Client: My target is the preprotein translocase subunit SecB from Candidatus Methanomassiliicoccus intestinalis: MANQIQRVEISAIEAKRFAKRGETVTNVRIDHNSTVTQVSKVSPNKVNVDFRFAVNYSGIGFIVMEGSVLLEDEENILGDKWIANGALPKEEAATVHNSVVSYCVPIAMFLTRDLHLPSPVPLPHINVQENKPPQMPPRSSIGPEFA

My starting design is an 86-residue minibinder: QNEEEFEEFFKKLENILENFIANNDFENDEEMEEALKRLMALLFEVIVQNYEEEGYHLSDEQLEYIYKSLDKVRKRVLRKLRKKNQ

Folding the sequences together gives this model.
């Protein structure tokens, strides 16, 4: 039985591009992870889980988000297990990880637009037949209208 | 071949966005729907910009495919969230 996530909050965002725009950068490794940094009891059946979500762009930038998740703990055991083991049990850790990733990735994707960093979600490969500039009409900063 | 990669990519986005929107408070269904529309438009720009900065020139057909795929994701996410709220 998976514990229910009741809230995901971001409290801090830091994002930087180190490489100047237009510099040729090859072999960029993109690594992302999420880490639980603290678990605290907030009531007999809930814990607060602090997290750090990070995307690292090998030498050209990073995106870091810190925040918290409010997680059900009906058996009132997760805080004690954190104190004893420095970790949440596997199932609860996976639940938190999936929720943190789902919440943070769209925000990170938005930030990559402004920082000109590669998408944190790998894009599909496309044909290599293109050899001229796009001839599309100008696009707005918020993209096309969807119905 | 590339269609399978795109299908996987948009399926992954669908799951991410369903969870993302579910973690947001909206006053009503109309506000949720409008937020999802705006999010799709922003994601369209992120995807296209990423390809263009990697040197790819997207044809009108490829742009339409991306647009239609995101519109399908929007509709599926909206349907799933409305079902959960019932």
């Amino acid at each position: 039985m998976a514990n229910q996530i009741q809230r995901v909050e971001i409290s801090a965002i830091e994002a930087k591009r180190f490489a100047k725009r237009g510099e040729t950068v090859t072999n960029v490794r993109i690594d992302h992870n999420s880490t639980v940094t603290q678990v605290s009891k907030v009531s007999p059946n809930k814990v607060n889980v602090d997290f750090r979500f990070a995307v690292n762009y090998s030498g050209i930038g990073f995106i870091v988000m810190e925040g918290s998740v409010l997680l059900e703990d009906e058996e009132n055991i997760l805080g004690d297990k954190w104190i004893a083991n420095g970790a949440l049990p596997k199932e609860e850790a996976a639940t938190v990880h999936n929720s943190v990733v789902s919440y943070c990735v769209p925000i990170a994707m938005f930030l990559t637009r402004d920082l000109h960093l590669p998408s944190p979600v790998p894009l599909p490969h496309i044909n290599v037949q293109e050899n001229k500039p796009p001839q599309m009409p100008p696009r707005s900063s918020i993209g096309p209208e969807f119905a | 071949q590339n269609e399978e990669e795109f299908e996987e990519f948009f399926k992954k986005l669908e799951n991410i966005l369903e969870n993302f929107i579910a973690n947001n408070d909206f006053e009503n269904d109309e506000e949720m729907e409008e937020a999802l529309k705006r999010l799709m438009a922003l994601l369209f720009e992120v995807i296209v910009q990423n390809y263009e900065e990697e040197g790819y020139h997207l044809s009108d057909e490829q742009l339409e495919y991306i647009y239609k795929s995101l519109d399908k994701v929007r509709k599926r996410v909206l349907r799933k969230l409305r079902k959960k709220n019932q």

How does it sit?

Consultant: All the structures and binding effects here are computed predictions, with no laboratory measurement behind them. The binder has three helices. Helix 1 lays I16 and F20 against a target helix around P106, and F6 and F9 against the target loop from V121 to I126. Helix 2 meets the target's M109, F110, R113 and H116, and joins helix 3 in holding the target's tail around F146. Residues numbered above 86 always belong to the target; lower numbers are the binder's unless I say otherwise. Each round is compared with the template, the best design so far.

Client: What does E53D do in the opening round?

Consultant: It is favored by the calculation and enters the template. The shorter acid on helix 2 keeps both the hydrogen bond and the packing with the target's H116. Nearby, N50 gains hydrogen bonds to T112 and the L117 backbone, while Q49 loses its bonds to R113 and H116. The benefit may come from this local rearrangement.

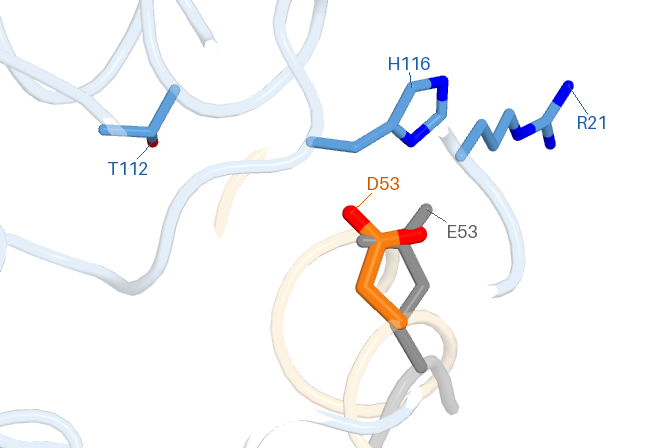
E53D near the target's T112 and H116, with the old side chain gray, the new one orange and target residues blue. Throughout, dashed lines are the polar contacts of just the one model drawn; the text follows the consensus of the predictions, so the two can differ.

Client: What about E5L?

Consultant: That design is predicted to bind much more weakly. On helix 1, glutamate rests against P124 and hydrogen-bonds to both the backbone and side chain of H125. Leucine still reaches P124, but its side chain cannot form hydrogen bonds, which probably explains the loss.

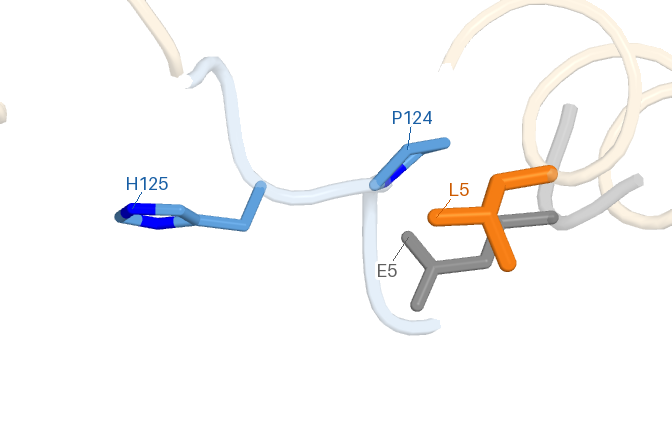
E5L beside the target's P124 and H125.

Client: And R38D, M40I and N50A together?

Consultant: The calculation disfavors them. All lie on helix 2. Alanine gives up N50's hydrogen bonds to T112 and L117, isoleucine loses M40's contact with F146, and position 38 has no lasting contact either way. The missing polar bonds are a plausible cause, but this round cannot separate the changes.

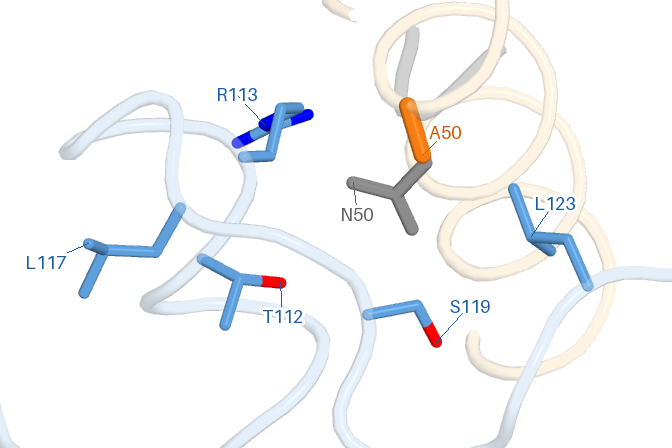
N50A among the target's T112, L117, S119 and L123.

Client: How does H57N fare?

Consultant: It is predicted to bind more weakly. This loop residue goes from grazing Q129 to grazing E130, N131 and K132. Such faint contacts do not explain the result, although elsewhere F44 leaves F146 and N50 loses its bond to T112.

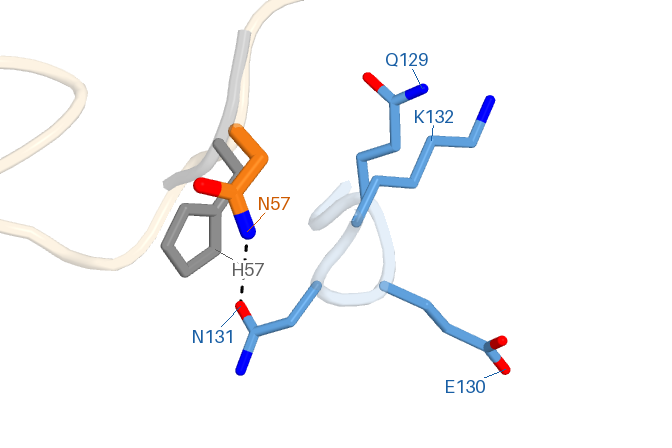
H57N near the target's Q129 to K132.

Client: What happens with F6M, L17R and Q62T?

Consultant: They are strongly disfavored, and the calculation finds no reliable placement for the binder. In the template, F6 lies against P124 and I126, L17 skims P106, and Q62 on helix 3 brushes the target loop around N127. Removing an aromatic ring or putting a charge beside a nonpolar patch could each unsettle helix 1, but no single change can be blamed.

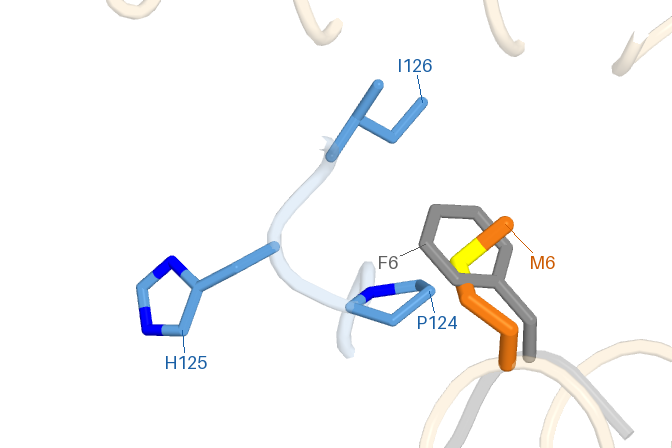
F6M with the target's P124, H125 and I126.

Client: What does D53F do?

Consultant: Predicted binding is much weaker. The ring still touches H116 but cannot supply the hydrogen bond that both glutamate and aspartate make there. E45 also loses its salt bridge to R139, pairing with R113 instead. Position 53 seems to need a polar partner for the histidine more than extra bulk.

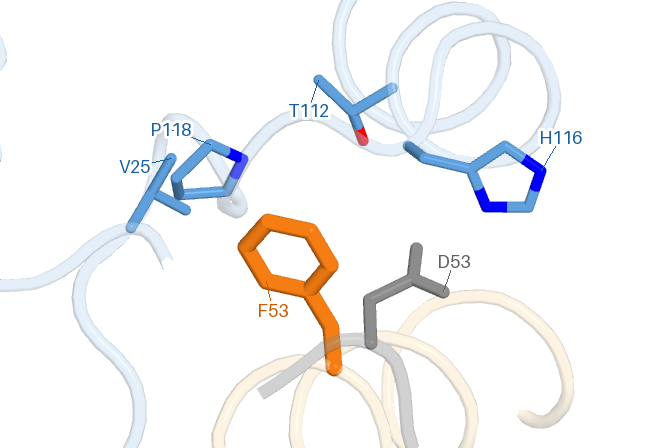
D53F among the target's V25, T112, H116 and P118.

Client: How about E5A, K37D and E45D?

Consultant: This set is disfavored by the calculation. A5 loses the H125 hydrogen bonds, D37 lets go of F146 and A147, and D45 no longer reaches R139 or G143. The binder also shifts on the target. With contacts lost on both helix 1 and helix 2, the cost cannot be assigned to one change.

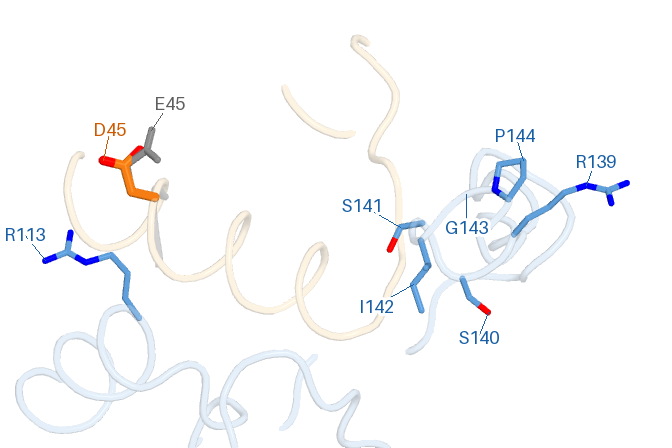
E45D with the target's R113 and R139 to P144.

Client: And Y51G?

Consultant: The calculation strongly disfavors it. This helix 2 tyrosine fits against L123 and I126 and hydrogen-bonds to the P124 backbone. Glycine does none of that and may also loosen the helix. Helix 1 loses contacts too, suggesting that Y51 helps seat a wider part of the interface.

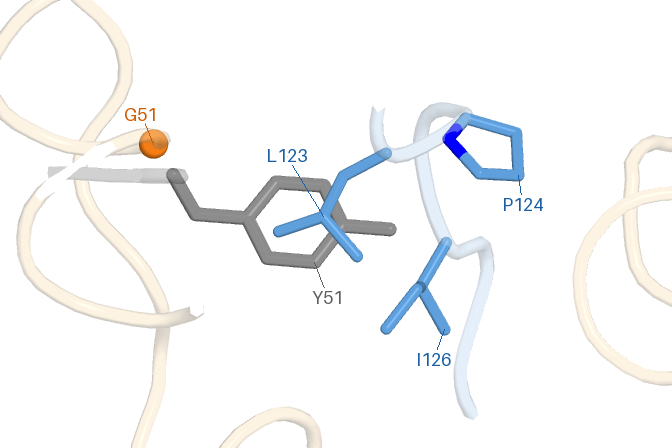
Y51G beside the target's L123, P124 and I126.

Client: What about Y51Q at the same position?

Consultant: It too is predicted to bind much more weakly. Glutamine keeps the bond to the P124 backbone and touches I126, but misses L123, and E5 loses its bonds to H125. A hydrogen bond alone appears insufficient here; the broad ring probably matters for filling the space between nonpolar side chains.

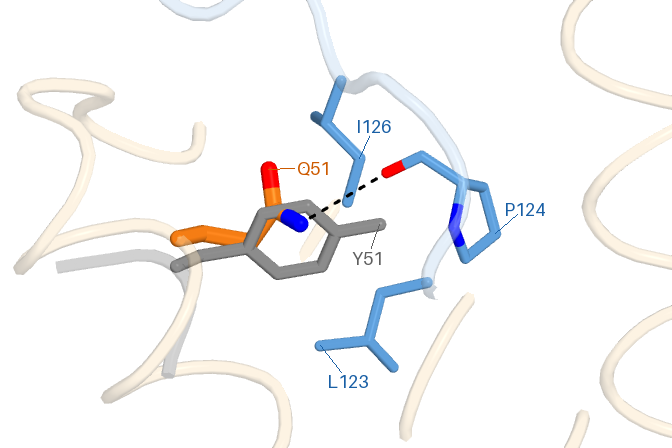
Y51Q beside the target's L123, P124 and I126.

Client: What comes of F20Y, N23L and Q62S?

Consultant: The design is predicted to bind more tightly, and all three join the template. On helix 1, N23 touches only the target's V8, whereas leucine reaches the target's I5, V8, S99 and Y103, a largely nonpolar patch. Y20 keeps phenylalanine's contacts with Y103 and P106, and S62 makes no lasting contact in this model. Leucine's wider packing is the likeliest explanation, though this round does not isolate it.

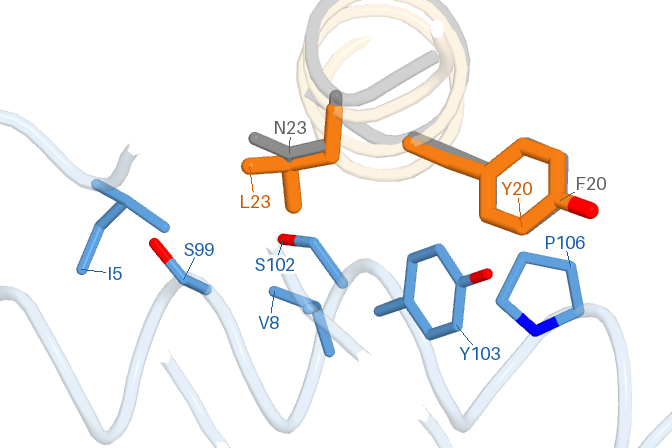
N23L and F20Y with the target's I5, V8, S99, Y103 and P106.

Client: And N19G, M40I and H57D?

Consultant: Predicted binding is about the same, so the template stays. G19 loses a hydrogen bond to S102, I40 leaves F146, and D57 trades contact with P134 for a light touch on N131. Meanwhile, Y20 picks up S102 and N50 regains its bond to T112. The lost contacts may be minor, or the gains may offset them.

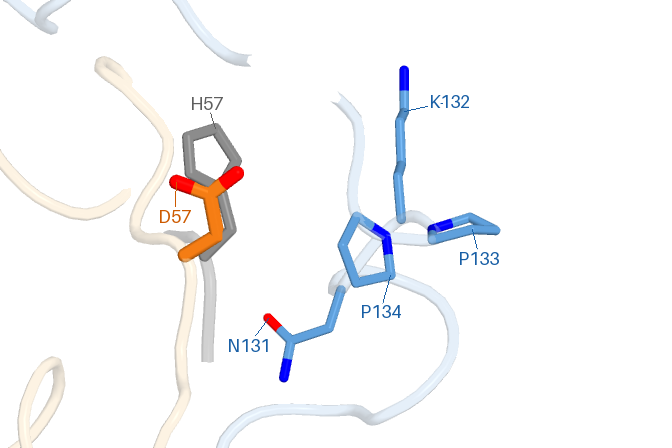
H57D near the target's N131 to P134.

Client: What does K12A do?

Consultant: The calculation is essentially indifferent, and K12 stays. This helix 1 lysine only grazes V121, and alanine makes no lasting contact, so there seems to be little to lose.

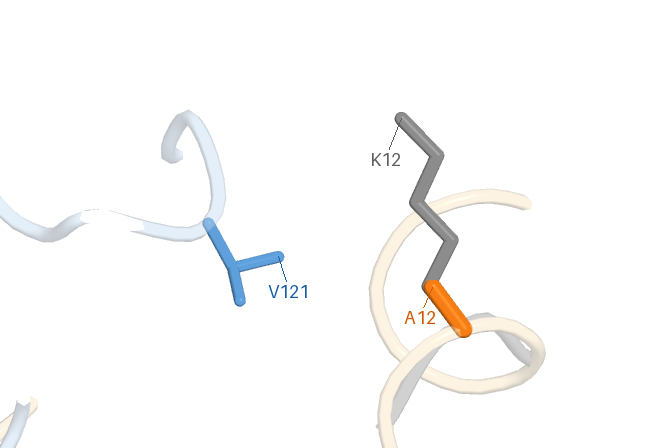
K12A near the target's V121.

Client: How do Y20I, L23V and E54D fare?

Consultant: They are heavily disfavored, with no dependable bound arrangement predicted. In the template, Y20 covers Y103 and P106, L23 fills the neighboring patch, and E54 has no stable target partner. Isoleucine and valine are smaller than the residues they replace and branch close to the backbone, so they may fit this end of helix 1 poorly. Their separate effects are unknown.

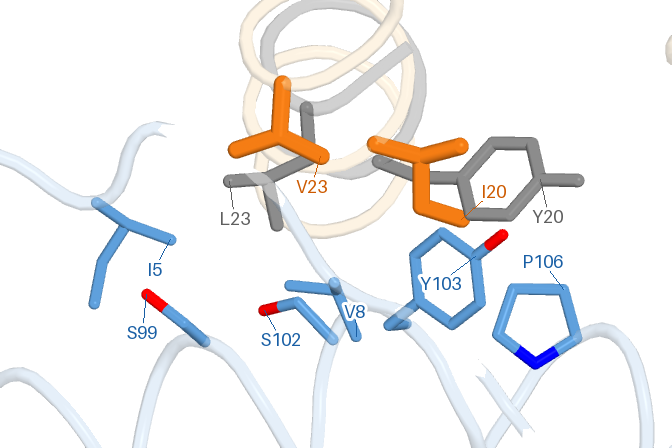
L23V and Y20I with the target's I5, V8, S99, Y103 and P106.

Client: And E54Q alone?

Consultant: It leaves the prediction about level and is not kept. Neither side chain at this helix 2 position holds on to the target. That tolerance hints that the previous round's loss comes from positions 20 and 23, although glutamine is no direct test of aspartate.

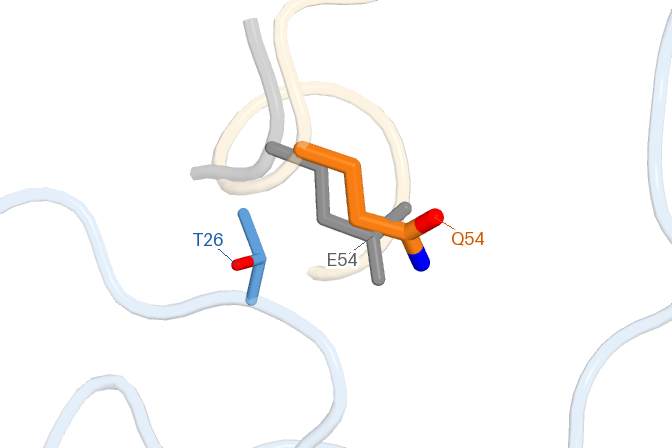
E54Q with the target's T26.

Client: What about L23D?

Consultant: It is predicted to bind far more weakly. Aspartate retains contact with the target's V8 but loses the target's I5, S99 and Y103. A short, charged side chain covers less of this patch and is costly to take out of water. This single change supports the idea that nonpolar packing at position 23 matters.

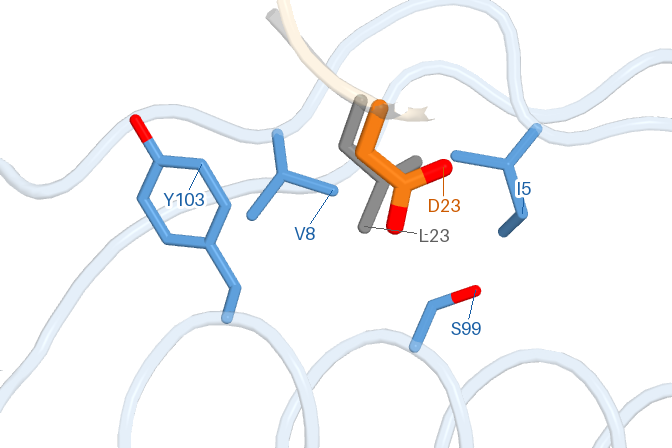
L23D among the target's I5, V8, S99 and Y103.

Client: What happens with F9W?

Consultant: There is no clear change in predicted binding, so F9 remains. Tryptophan adds contact with M109 and hydrogen bonds to the backbone of V121 and P122. However, its helix 1 neighbors give ground: E5 loses its bond to the H125 backbone, and L13 leaves M109. The gains and losses may cancel.

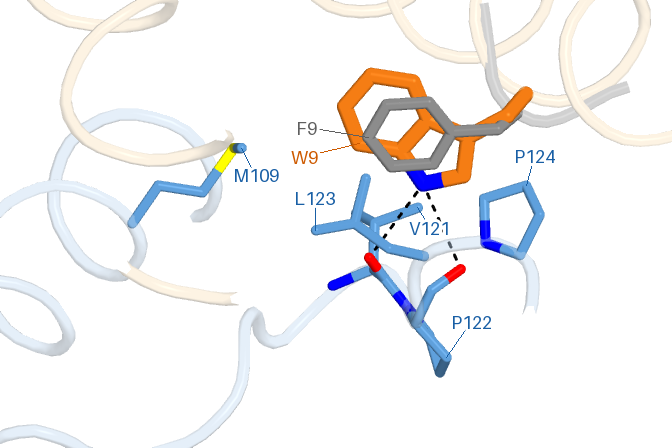
F9W with the target's M109 and V121 to P124.

Client: And E5N, I16V and Q49R?

Consultant: The combination is disfavored by the calculation. V16 adds V105 to its contacts, and R49 adds H116 while keeping R113, but N5 loses the bond to the H125 backbone. That loss echoes the other replacements of E5. Placing a positive charge beside R113 could also cost something, so the cause stays uncertain.

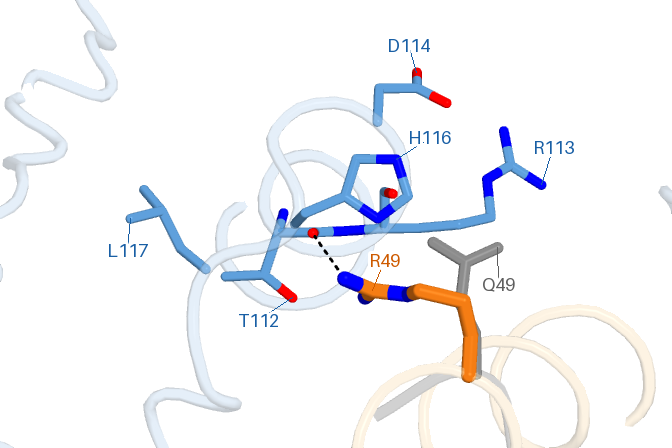
Q49R near the target's R113, D114 and H116.

Client: How does E52D do?

Consultant: It comes out about even in the calculation, and the template keeps E52. The shorter acid on helix 2 loses the salt bridge to R139, and a few other contacts with the target's tail drop away. That salt bridge apparently contributes little.

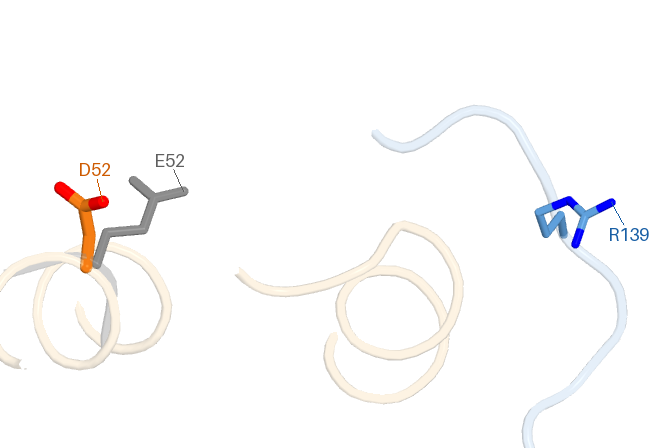
E52D near the target's R139.

Client: What about L42R?

Consultant: It is predicted to bind more tightly and becomes part of the template. On helix 2, leucine touches F110 and I142; arginine keeps only F110, whose ring can suit both its long carbon chain and its positive charge. Elsewhere, K12 settles against V121, L17 meets P106, and N50 bonds to T112, while I47 and N50 leave L123. The benefit may be indirect, since the local contacts do not clearly explain it.

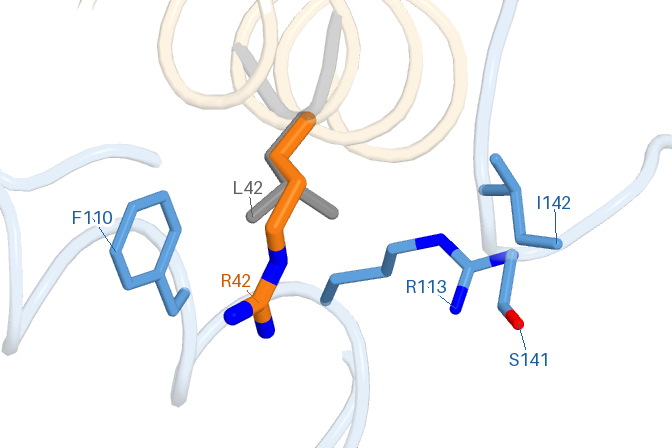
L42R with the target's F110, R113, S141 and I142.

Client: Which design is best overall?

Consultant: The one carrying F20Y, N23L, L42R, E53D and Q62S. It is predicted to bind much more tightly than the start, with a confidently modelled interface: QNEEEFEEFFKKLENILENYIALNDFENDEEMEEALKRLMARLFEVIVQNYEDEGYHLSDESLEYIYKSLDKVRKRVLRKLRKKNQ

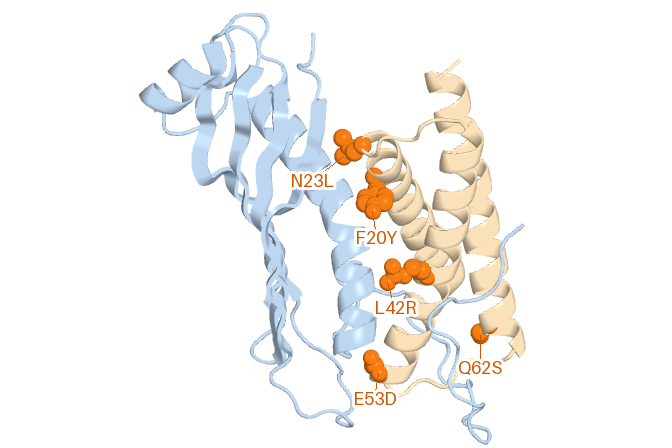
The whole final complex, with the target pale blue, the binder pale orange and the side chains that differ from the start as orange spheres.

Client: So what does this target want from a binder?

Consultant: The predictions favor nonpolar packing along helix 1, with aromatic residues at 6 and 9 against the target loop around P124, a ring at 20 over Y103 and P106, and leucine at 23 by the target's I5 and V8. Of these, the evidence for 23 is most direct. On helix 2, they favor tyrosine at 51, which combines packing with a backbone hydrogen bond, and arginine over leucine at 42 beside F110.

They also favor well-placed polar groups: glutamate at 5 for H125, aspartate at 53 for H116 and, less certainly, asparagine at 50 near T112. F44, Y67 and L70 hold the target's F146 in the model, though no round changes them. Positions 12, 52 and 54 tolerate the single changes tried, as does 9 with tryptophan. The predictions argue against removing E5's hydrogen bonds, shrinking Y51, placing an acid at 23 or putting a bulky nonpolar ring at 53.